Lysine and arginine on a protein surface pose an awkward problem for a binder: their side chains are flexible, and their charged tips are already comfortable in water. The site considered here mixes them with exposed hydrophobic residues along β-strands, next to loops of small, mostly polar residues. It belongs to a lipocalin-like domain-containing protein from Prevotellaceae, and the binder is a helical minibinder of 91 residues. All structures and outcomes below are computed predictions, untested by experiment.

Target sequence: MKRYAWLIAIGCMLLTLAACDWESSDNGNLDGFWQMTDVDTLATGGHENVKEQALTWSFQGCILEVRQATHKGTPIYIFKFSHEGDVLKTFNPYLNNRDMEDPLVEDVKDIEPFGFSALSQQFKVLKLTGSRLILQSPTLRLTFRKY

Starting binder: SGYLSEEEYEEMWAKIESFADRLIERTEGNPEAQKASNKAEDLLEKLLKRGDKEEVERYLNYLEEYENSPIEELLKALEKAIEEIEEILAQ

In silico complex, binder last:
Amino acid sequence: MKRYAWLIAIGCMLLTLAACDWESSDNGNLDGFWQMTDVDTLATGGHENVKEQALTWSFQGCILEVRQATHKGTPIYIFKFSHEGDVLKTFNPYLNNRDMEDPLVEDVKDIEPFGFSALSQQFKVLKLTGSRLILQSPTLRLTFRKY
Amino acid sequence: SGYLSEEEYEEMWAKIESFADRLIERTEGNPEAQKASNKAEDLLEKLLKRGDKEEVERYLNYLEEYENSPIEELLKALEKAIEEIEEILAQ
């Protein structure tokens, strides 16, 4: 019984540390605002420069915010994320709209313009420096510059 | 030291990134090498921002000699460049 209590205590301590790290978390170079500049479609080799669309991803804590910074009233979506090694996972998106009580995103088409193909998405991190971020999903390669 | 025109600055910046991009595949599946490649890119960009064009060219040429070497030799070259550039930037 005392050995199970120790294992439970370790598990609770790890969960508590994760929660505390979230509030004060330092994601290193990932933290901050990233402007998407290019989208490459892996299946076709197609390339699109998207800089003028002003699409941004921003990371802080355990939260990823995606938005188009061109006009008032464009939707803002909030994801949870995790970053471990060369893997970035995004999940549980919701629309940041207080009048609608921040509804969960249920249609992937709402977030597709920001580079997503699923509500829960895994990306391989191909490059992460203080100036550049390159992410690869199963279908797209997304290139960003630090804003 | 020499002065860089805006065109020369942008060309050198692009050369750093082109080299770093070619390392993406070389370092895939090797977290230590990926981290070293990212760090070397950051440091070369810091040297360039400081106007240290000769040092940027020196280390980029050095690293390019190892671009197609076995991954352990490339990693060692990256680590050497990182250490030396950090010393230069600390002065």
């Amino acid at each position: 019984m005392k050995r199970y209590a120790w294992l439970i205590a370790i598990g609770c301590m790890l969960l508590t540390l994760a929660a505390c790290d979230w509030e004060s978390s330092d994601n290193g170079n990932l933290d901050g605002f990233w402007q998407m500049t290019d989208v490459d479609t892996l299946a076709t080799g197609g390339h699109e420069n998207v800089k003028e669309q002003a699409l941004t991803w921003s990371f802080q804590g355990c939260i990823l915010e995606v938005r188009q910074a061109t006009h008032k009233g464009t939707p803002i979506y909030i994801f949870k994320f995790s970053h471990e090694g060369d893997v970035l996972k995004t999940f549980n998106p919701y629309l940041n709209n207080r009048d609608m009580e921040d509804p969960l995103v249920e249609d992937v088409k709402d977030i597709e313009p920001f580079g997503f193909s699923a509500l829960s998405q895994q990306f391989k991190v191909l490059k992460l420096t203080g100036s550049r971020l390159i992410l690869q999903s199963p279908t797209l390669r997304l290139t960003f510059r630090k804003y | 030291s020499g002065y860089l025109s805006e065109e020369e600055y942008e060309e050198m910046w692009a050369k750093i990134e082109s080299f770093a991009d070619r390392l993406i595949e070389r370092t895939e599946g090797n977290p230590e090498a990926q981290k070293a490649s990212n760090k070397a890119e950051d440091l070369l960009e810091k040297l360039l921002k400081r106007g240290d064009k000769e040092e940027v060219e020196r280390y980029l040429n050095y690293l390019e000699e190892y671009e197609n070497s076995p991954i352990e030799e490339l990693l060692k070259a990256l680590e050497k460049a990182i250490e030396e550039i950090e010393e230069i930037l600390a002065q």

The starting design serves as the current lead. Its first helix presents E17 and D21 to the target's R132, and I24 to the target's L126 and K127. In the following loop, E28 pairs with the target's K124. The second helix lays N38, E41, D42 and E45 along the target's stretch from K127 to R132.

The first variant, S37->R in the binder's second helix, ranks far lower than the current lead. Serine only grazes the target's K127, and with arginine the binder cannot be placed reliably. A long, positive side chain beside that lysine probably brings repulsion, and perhaps crowding.

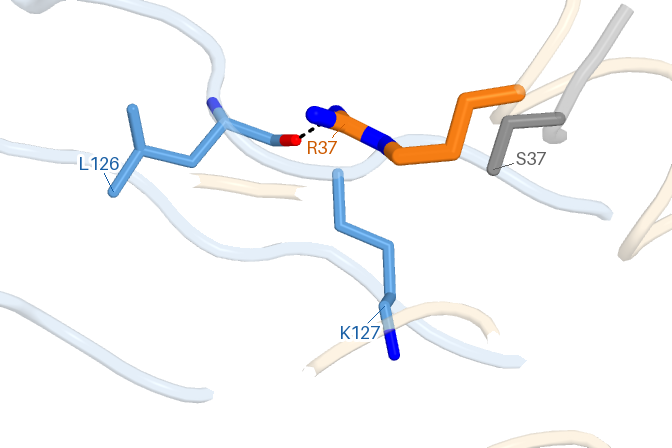
S37->R beside target L126 and K127, with the old side chain in gray, the new one in orange and target residues in blue. Dashes in these pictures mark polar contacts in a single prediction; only those that persist from model to model count as bonds in the text.

In the first helix, D21->W is expected to hurt badly. Aspartate forms a salt bridge with the target's R132, whereas the tryptophan variant has no dependable binding arrangement. An indole ring can stack against arginine, but here that possibility apparently does not make up for the lost charge pair.

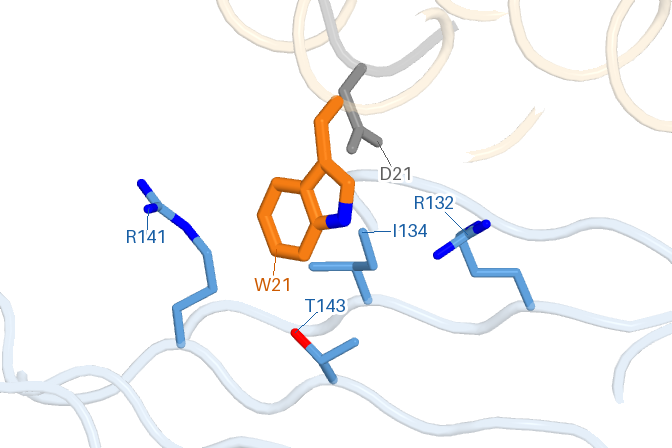
D21->W with target R132, I134, R141 and T143.

D21->L, at the same position, is predicted to be very harmful. Leucine is much closer to aspartate in size, yet the docking again becomes uncertain. Both replacements remove the carboxylate that meets the target's R132, so lost charge is a likelier common cause than bulk.

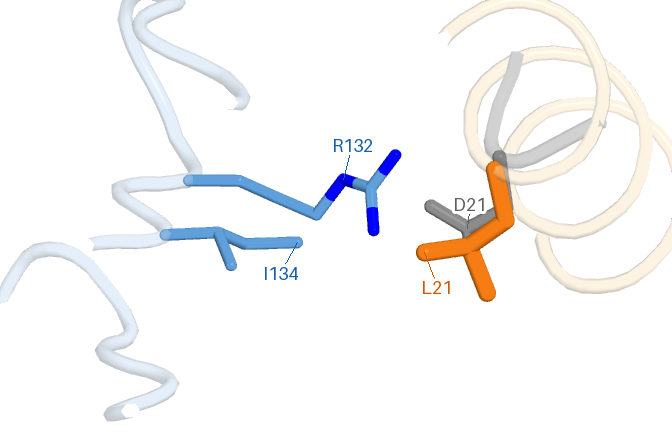
D21->L overlaid on the earlier design's pose, near target R132 and I134.

The substitution E17->D, also in the first helix, ranks much lower. Like glutamate, aspartate rests against the target's R132 and forms salt bridges with R132 and R145. Elsewhere, the binder's D42 loses its hydrogen bond to the target's N29. A shorter side chain might pull the binder slightly out of position, but the contacts do not really explain so large a drop.

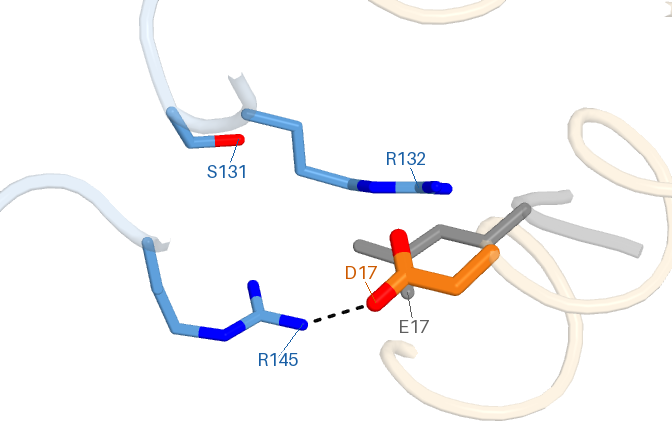
E17->D with target S131, R132 and R145.

On the second helix, N38->L is expected to do substantial harm. Asparagine hydrogen-bonds to the target's K127 while fitting against L128 and T129; with leucine, no convincing complex emerges. Leucine has a similar shape but cannot hydrogen-bond through its side chain, which suggests that filling this space is not enough.

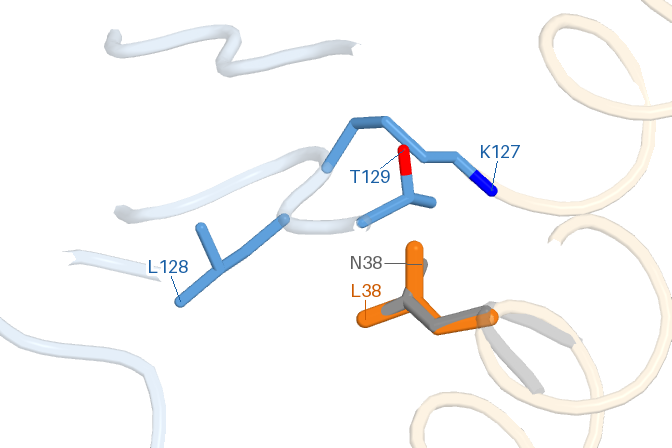
N38->L superimposed on the earlier design's pose, beside target K127, L128 and T129.

With Q34->E, earlier in that helix, the design ranks far below the current lead. Glutamine only brushes the target's D86, and glutamate puts a negative charge close to that acid. It also forms a salt bridge with the target's K124, but the binder's E28 loses its own bridge to that lysine. The likely balance is an exchanged charge pair plus new repulsion, which added packing of the binder's N38 against the target's K127 does not offset.

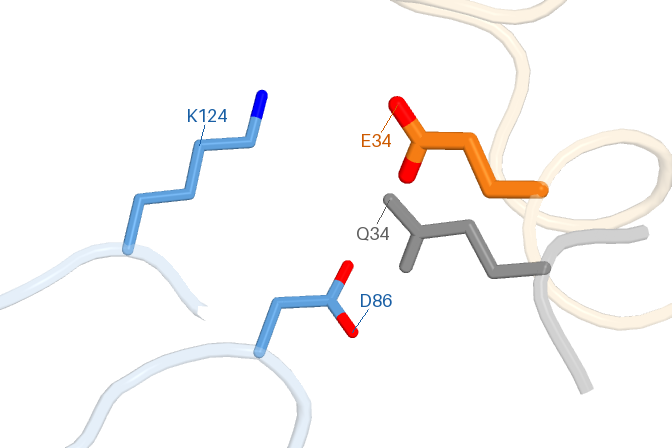
Q34->E with target D86 and K124.

Reversing a charge farther along the second helix, E45->R, is predicted to be strongly harmful. Glutamate accepts a hydrogen bond from the target's S131, and the arginine variant has no well-defined position on the target. Arginine cannot take over as acceptor, and the target's nearby R132 and R145 may repel it.

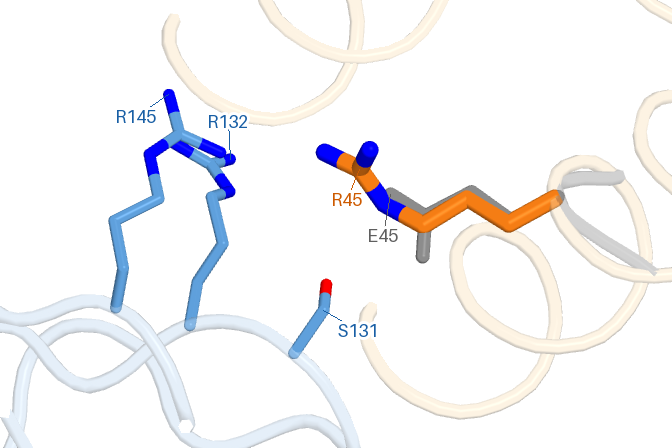
E45->R overlaid on the earlier design's pose, with target S131, R132 and R145.

Back in the first helix, A20->V ranks far lower. Alanine makes only glancing contact with the target's K127 and R132, yet valine leaves the binding mode unresolved. Valine branches close to the backbone, suits a helix less well and offers these charged neighbors no polar group; any of those features could contribute.

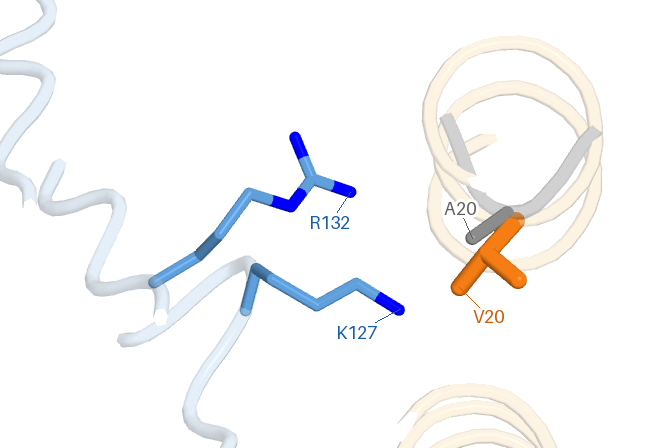
A20->V superimposed on the earlier design's pose, near target K127 and R132.

D42->A, in the second helix, is expected to hurt. Aspartate sits against the target's T129 and hydrogen-bonds to the target's N29 and the backbone of G130, while alanine keeps no consistent contact. The binder's W13 gains packing against the target's R132, but binder E17 loses its salt bridge to that arginine and binder E41 comes away from target T129. The aspartate seems to help seat the helix against these loops.

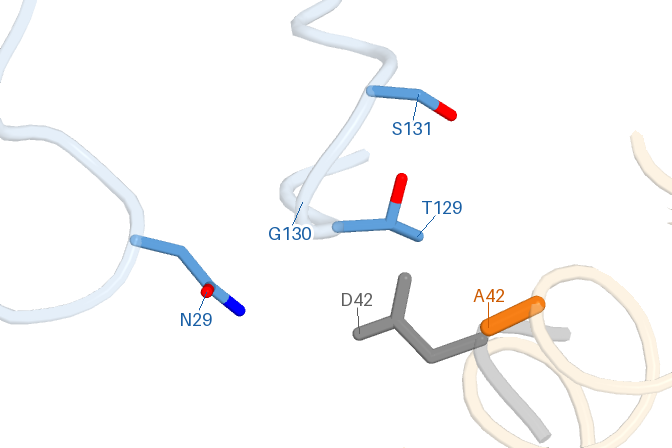
D42->A with target N29, T129, G130 and S131.

The variant D42->Q ranks much lower than the current lead. Glutamine can form hydrogen bonds, but no trustworthy arrangement replaces aspartate's contacts with the target's N29, T129 and G130. Together with the alanine result, this points to a need for a short, charged acceptor at these loops.

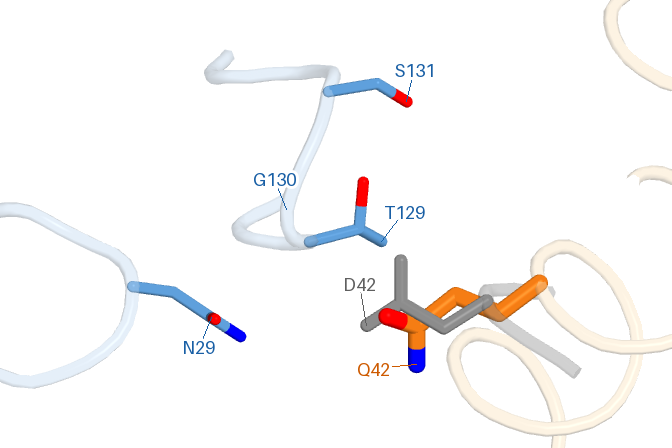
D42->Q beside target N29, T129, G130 and S131.

Trimming a first-helix side chain by one carbon, I24->V, is predicted to be very harmful. Isoleucine lies against the target's L126 and K127, whereas valine reaches only L126. The binder gains hydrogen bonds from Q34 to the backbone of target L126 and from S37 to target K127, but its E17 loses the salt bridge to target R132. The new polar contacts apparently do not compensate for these losses.

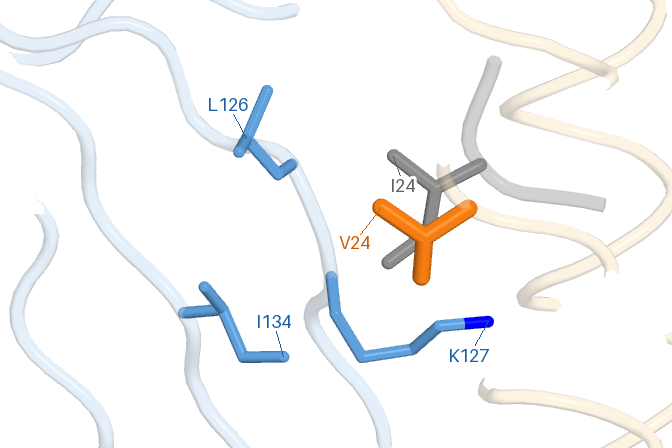
I24->V with target L126, K127 and I134.

I24->A is expected to hurt severely. Alanine removes most of the surface that isoleucine presents to the target's L126 and K127, and the binder's placement becomes unreliable. As with valine, too little hydrophobic contact is a plausible cause.

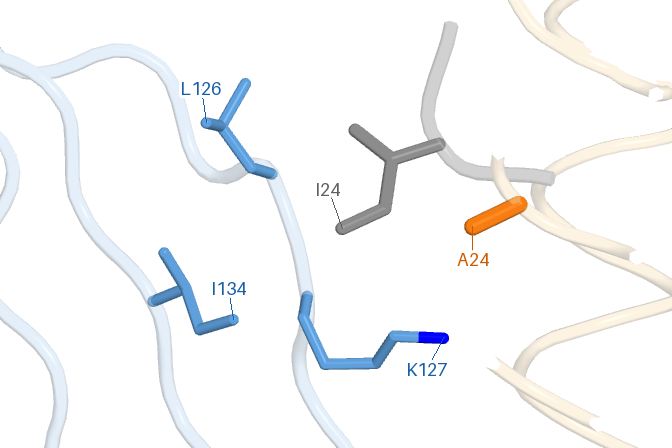
I24->A beside target L126, K127 and I134.

A turn earlier in that helix, A20->Q ranks higher. Where alanine hardly reaches the target, glutamine lies along K127 and hydrogen-bonds to R132. Nearby contacts rearrange: binder W13 meets target S131, binder E17 gains a backbone hydrogen bond with target R132, and binder Q34 hydrogen-bonds to the backbone of target V125. In exchange, the binder's E17 and E41 lose their salt bridges to R132, and E41 its packing against target T129. Compared with valine, glutamine offers reach and a polar tip without branching near the backbone, which may explain the difference. This variant becomes the current lead.

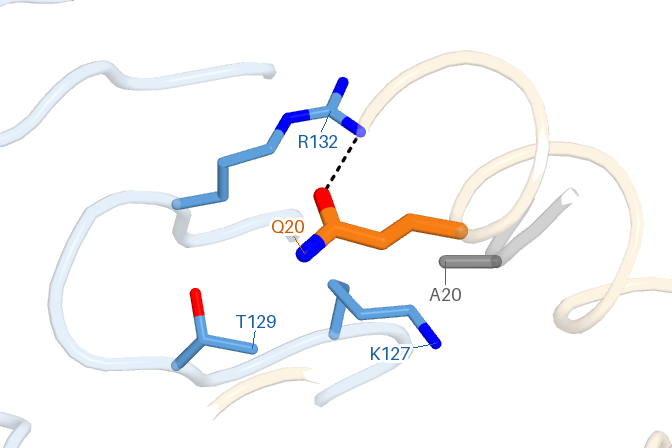
A20->Q with target K127, T129 and R132.

With Q20 carried forward, I24->Y ranks far below the current lead. Isoleucine's fit against the target's L126 and K127 gives way to an uncertain complex. Since smaller residues also fare poorly, the position seems to depend on a particular shape, which a large, flat ring may not match.

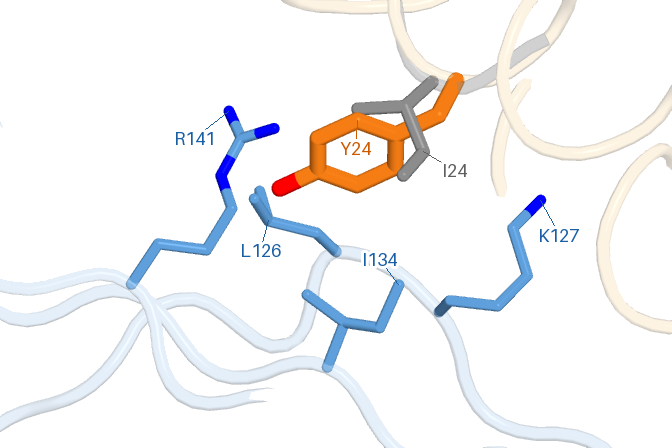
I24->Y overlaid on the earlier design's pose, with target L126, K127, I134 and R141.

Placing an acid there, I24->E, is predicted to be highly harmful. Glutamate could in principle pair with the target's K127, but no credible docking takes the place of isoleucine's packing. A carboxylate next to the target's L126 would probably give up water while supplying little hydrophobic contact.

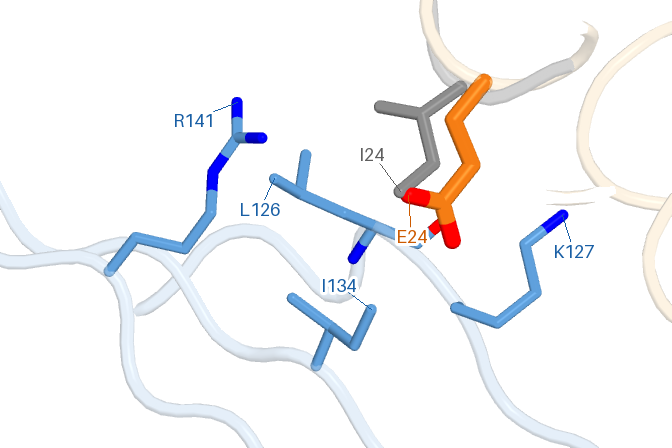
I24->E superimposed on the earlier design's pose, near target L126, K127, I134 and R141.

In the second helix, S37->E is expected to help. Serine hydrogen-bonds to the target's K127 in the current lead, and glutamate turns that contact into a salt bridge. The binder's Q20 now hydrogen-bonds to the same lysine, giving up its packing there and its bond to target R132. Binder W13 settles against R132 and binder N38 against target T129, while binder E17 loses its backbone hydrogen bond with R132. The contrast with S37->R suggests that the sign of the charge matters, although arginine was tried without Q20. The substitution is kept.

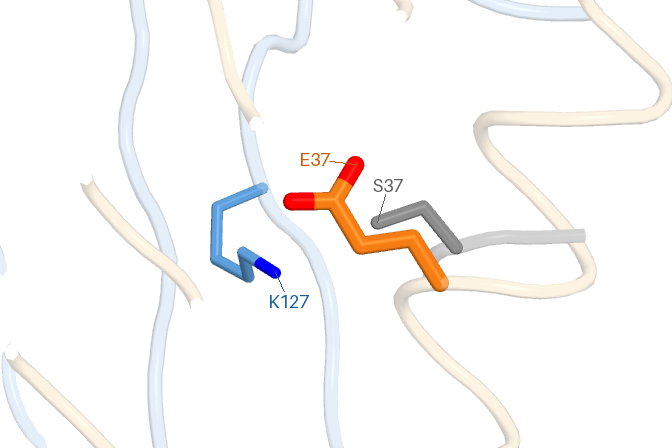
S37->E with target K127.

The best design overall is A20->Q/S37->E, which ranks higher than the start and has a confidently predicted interface.

Final binder: SGYLSEEEYEEMWAKIESFQDRLIERTEGNPEAQKAENKAEDLLEKLLKRGDKEEVERYLNYLEEYENSPIEELLKALEKAIEEIEEILAQ

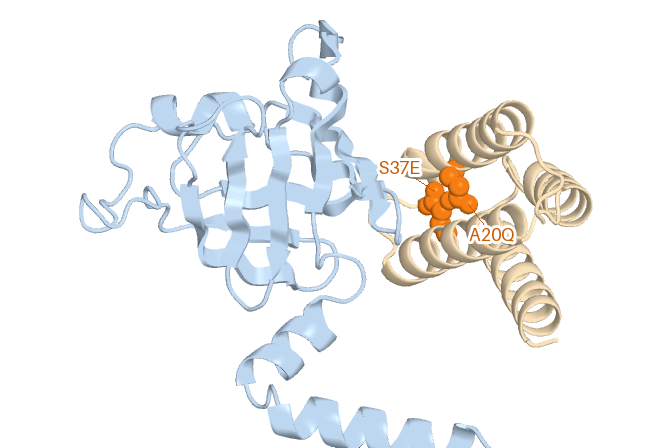
The whole final complex, with the target in pale blue, the binder in pale orange and the side chains of A20->Q/S37->E as orange spheres.

The predictions favor a binder that surrounds the target's K127 and R132 with acidic and polar side chains. At K127, the binder supplies the glutamates E37 and E41 and the amides Q20 and N38. At R132, it supplies E17, D21 and E41, all forming salt bridges in the final model, with W13 packed alongside. The binder's E17 also reaches target R145, and its E28 pairs with target K124. The roles of binder W13, E28 and E41 rest on modelled contacts alone, since no variant changes them.

Length and shape appear to matter as well as charge. On the binder, the predictions prefer glutamate to aspartate at position 17, isoleucine at 24 against target L126, aspartate at 42 for target N29 and the G130 backbone, and an acceptor such as glutamate at 45 for target S131. They disfavor arginine at binder positions 37 and 45, larger hydrophobic side chains at 20, 21 and 38, and smaller or aromatic ones at 24. Even on this basic surface, an added acid is expected to hurt at 24, beside the target's leucine, or at 34, beside the target's D86.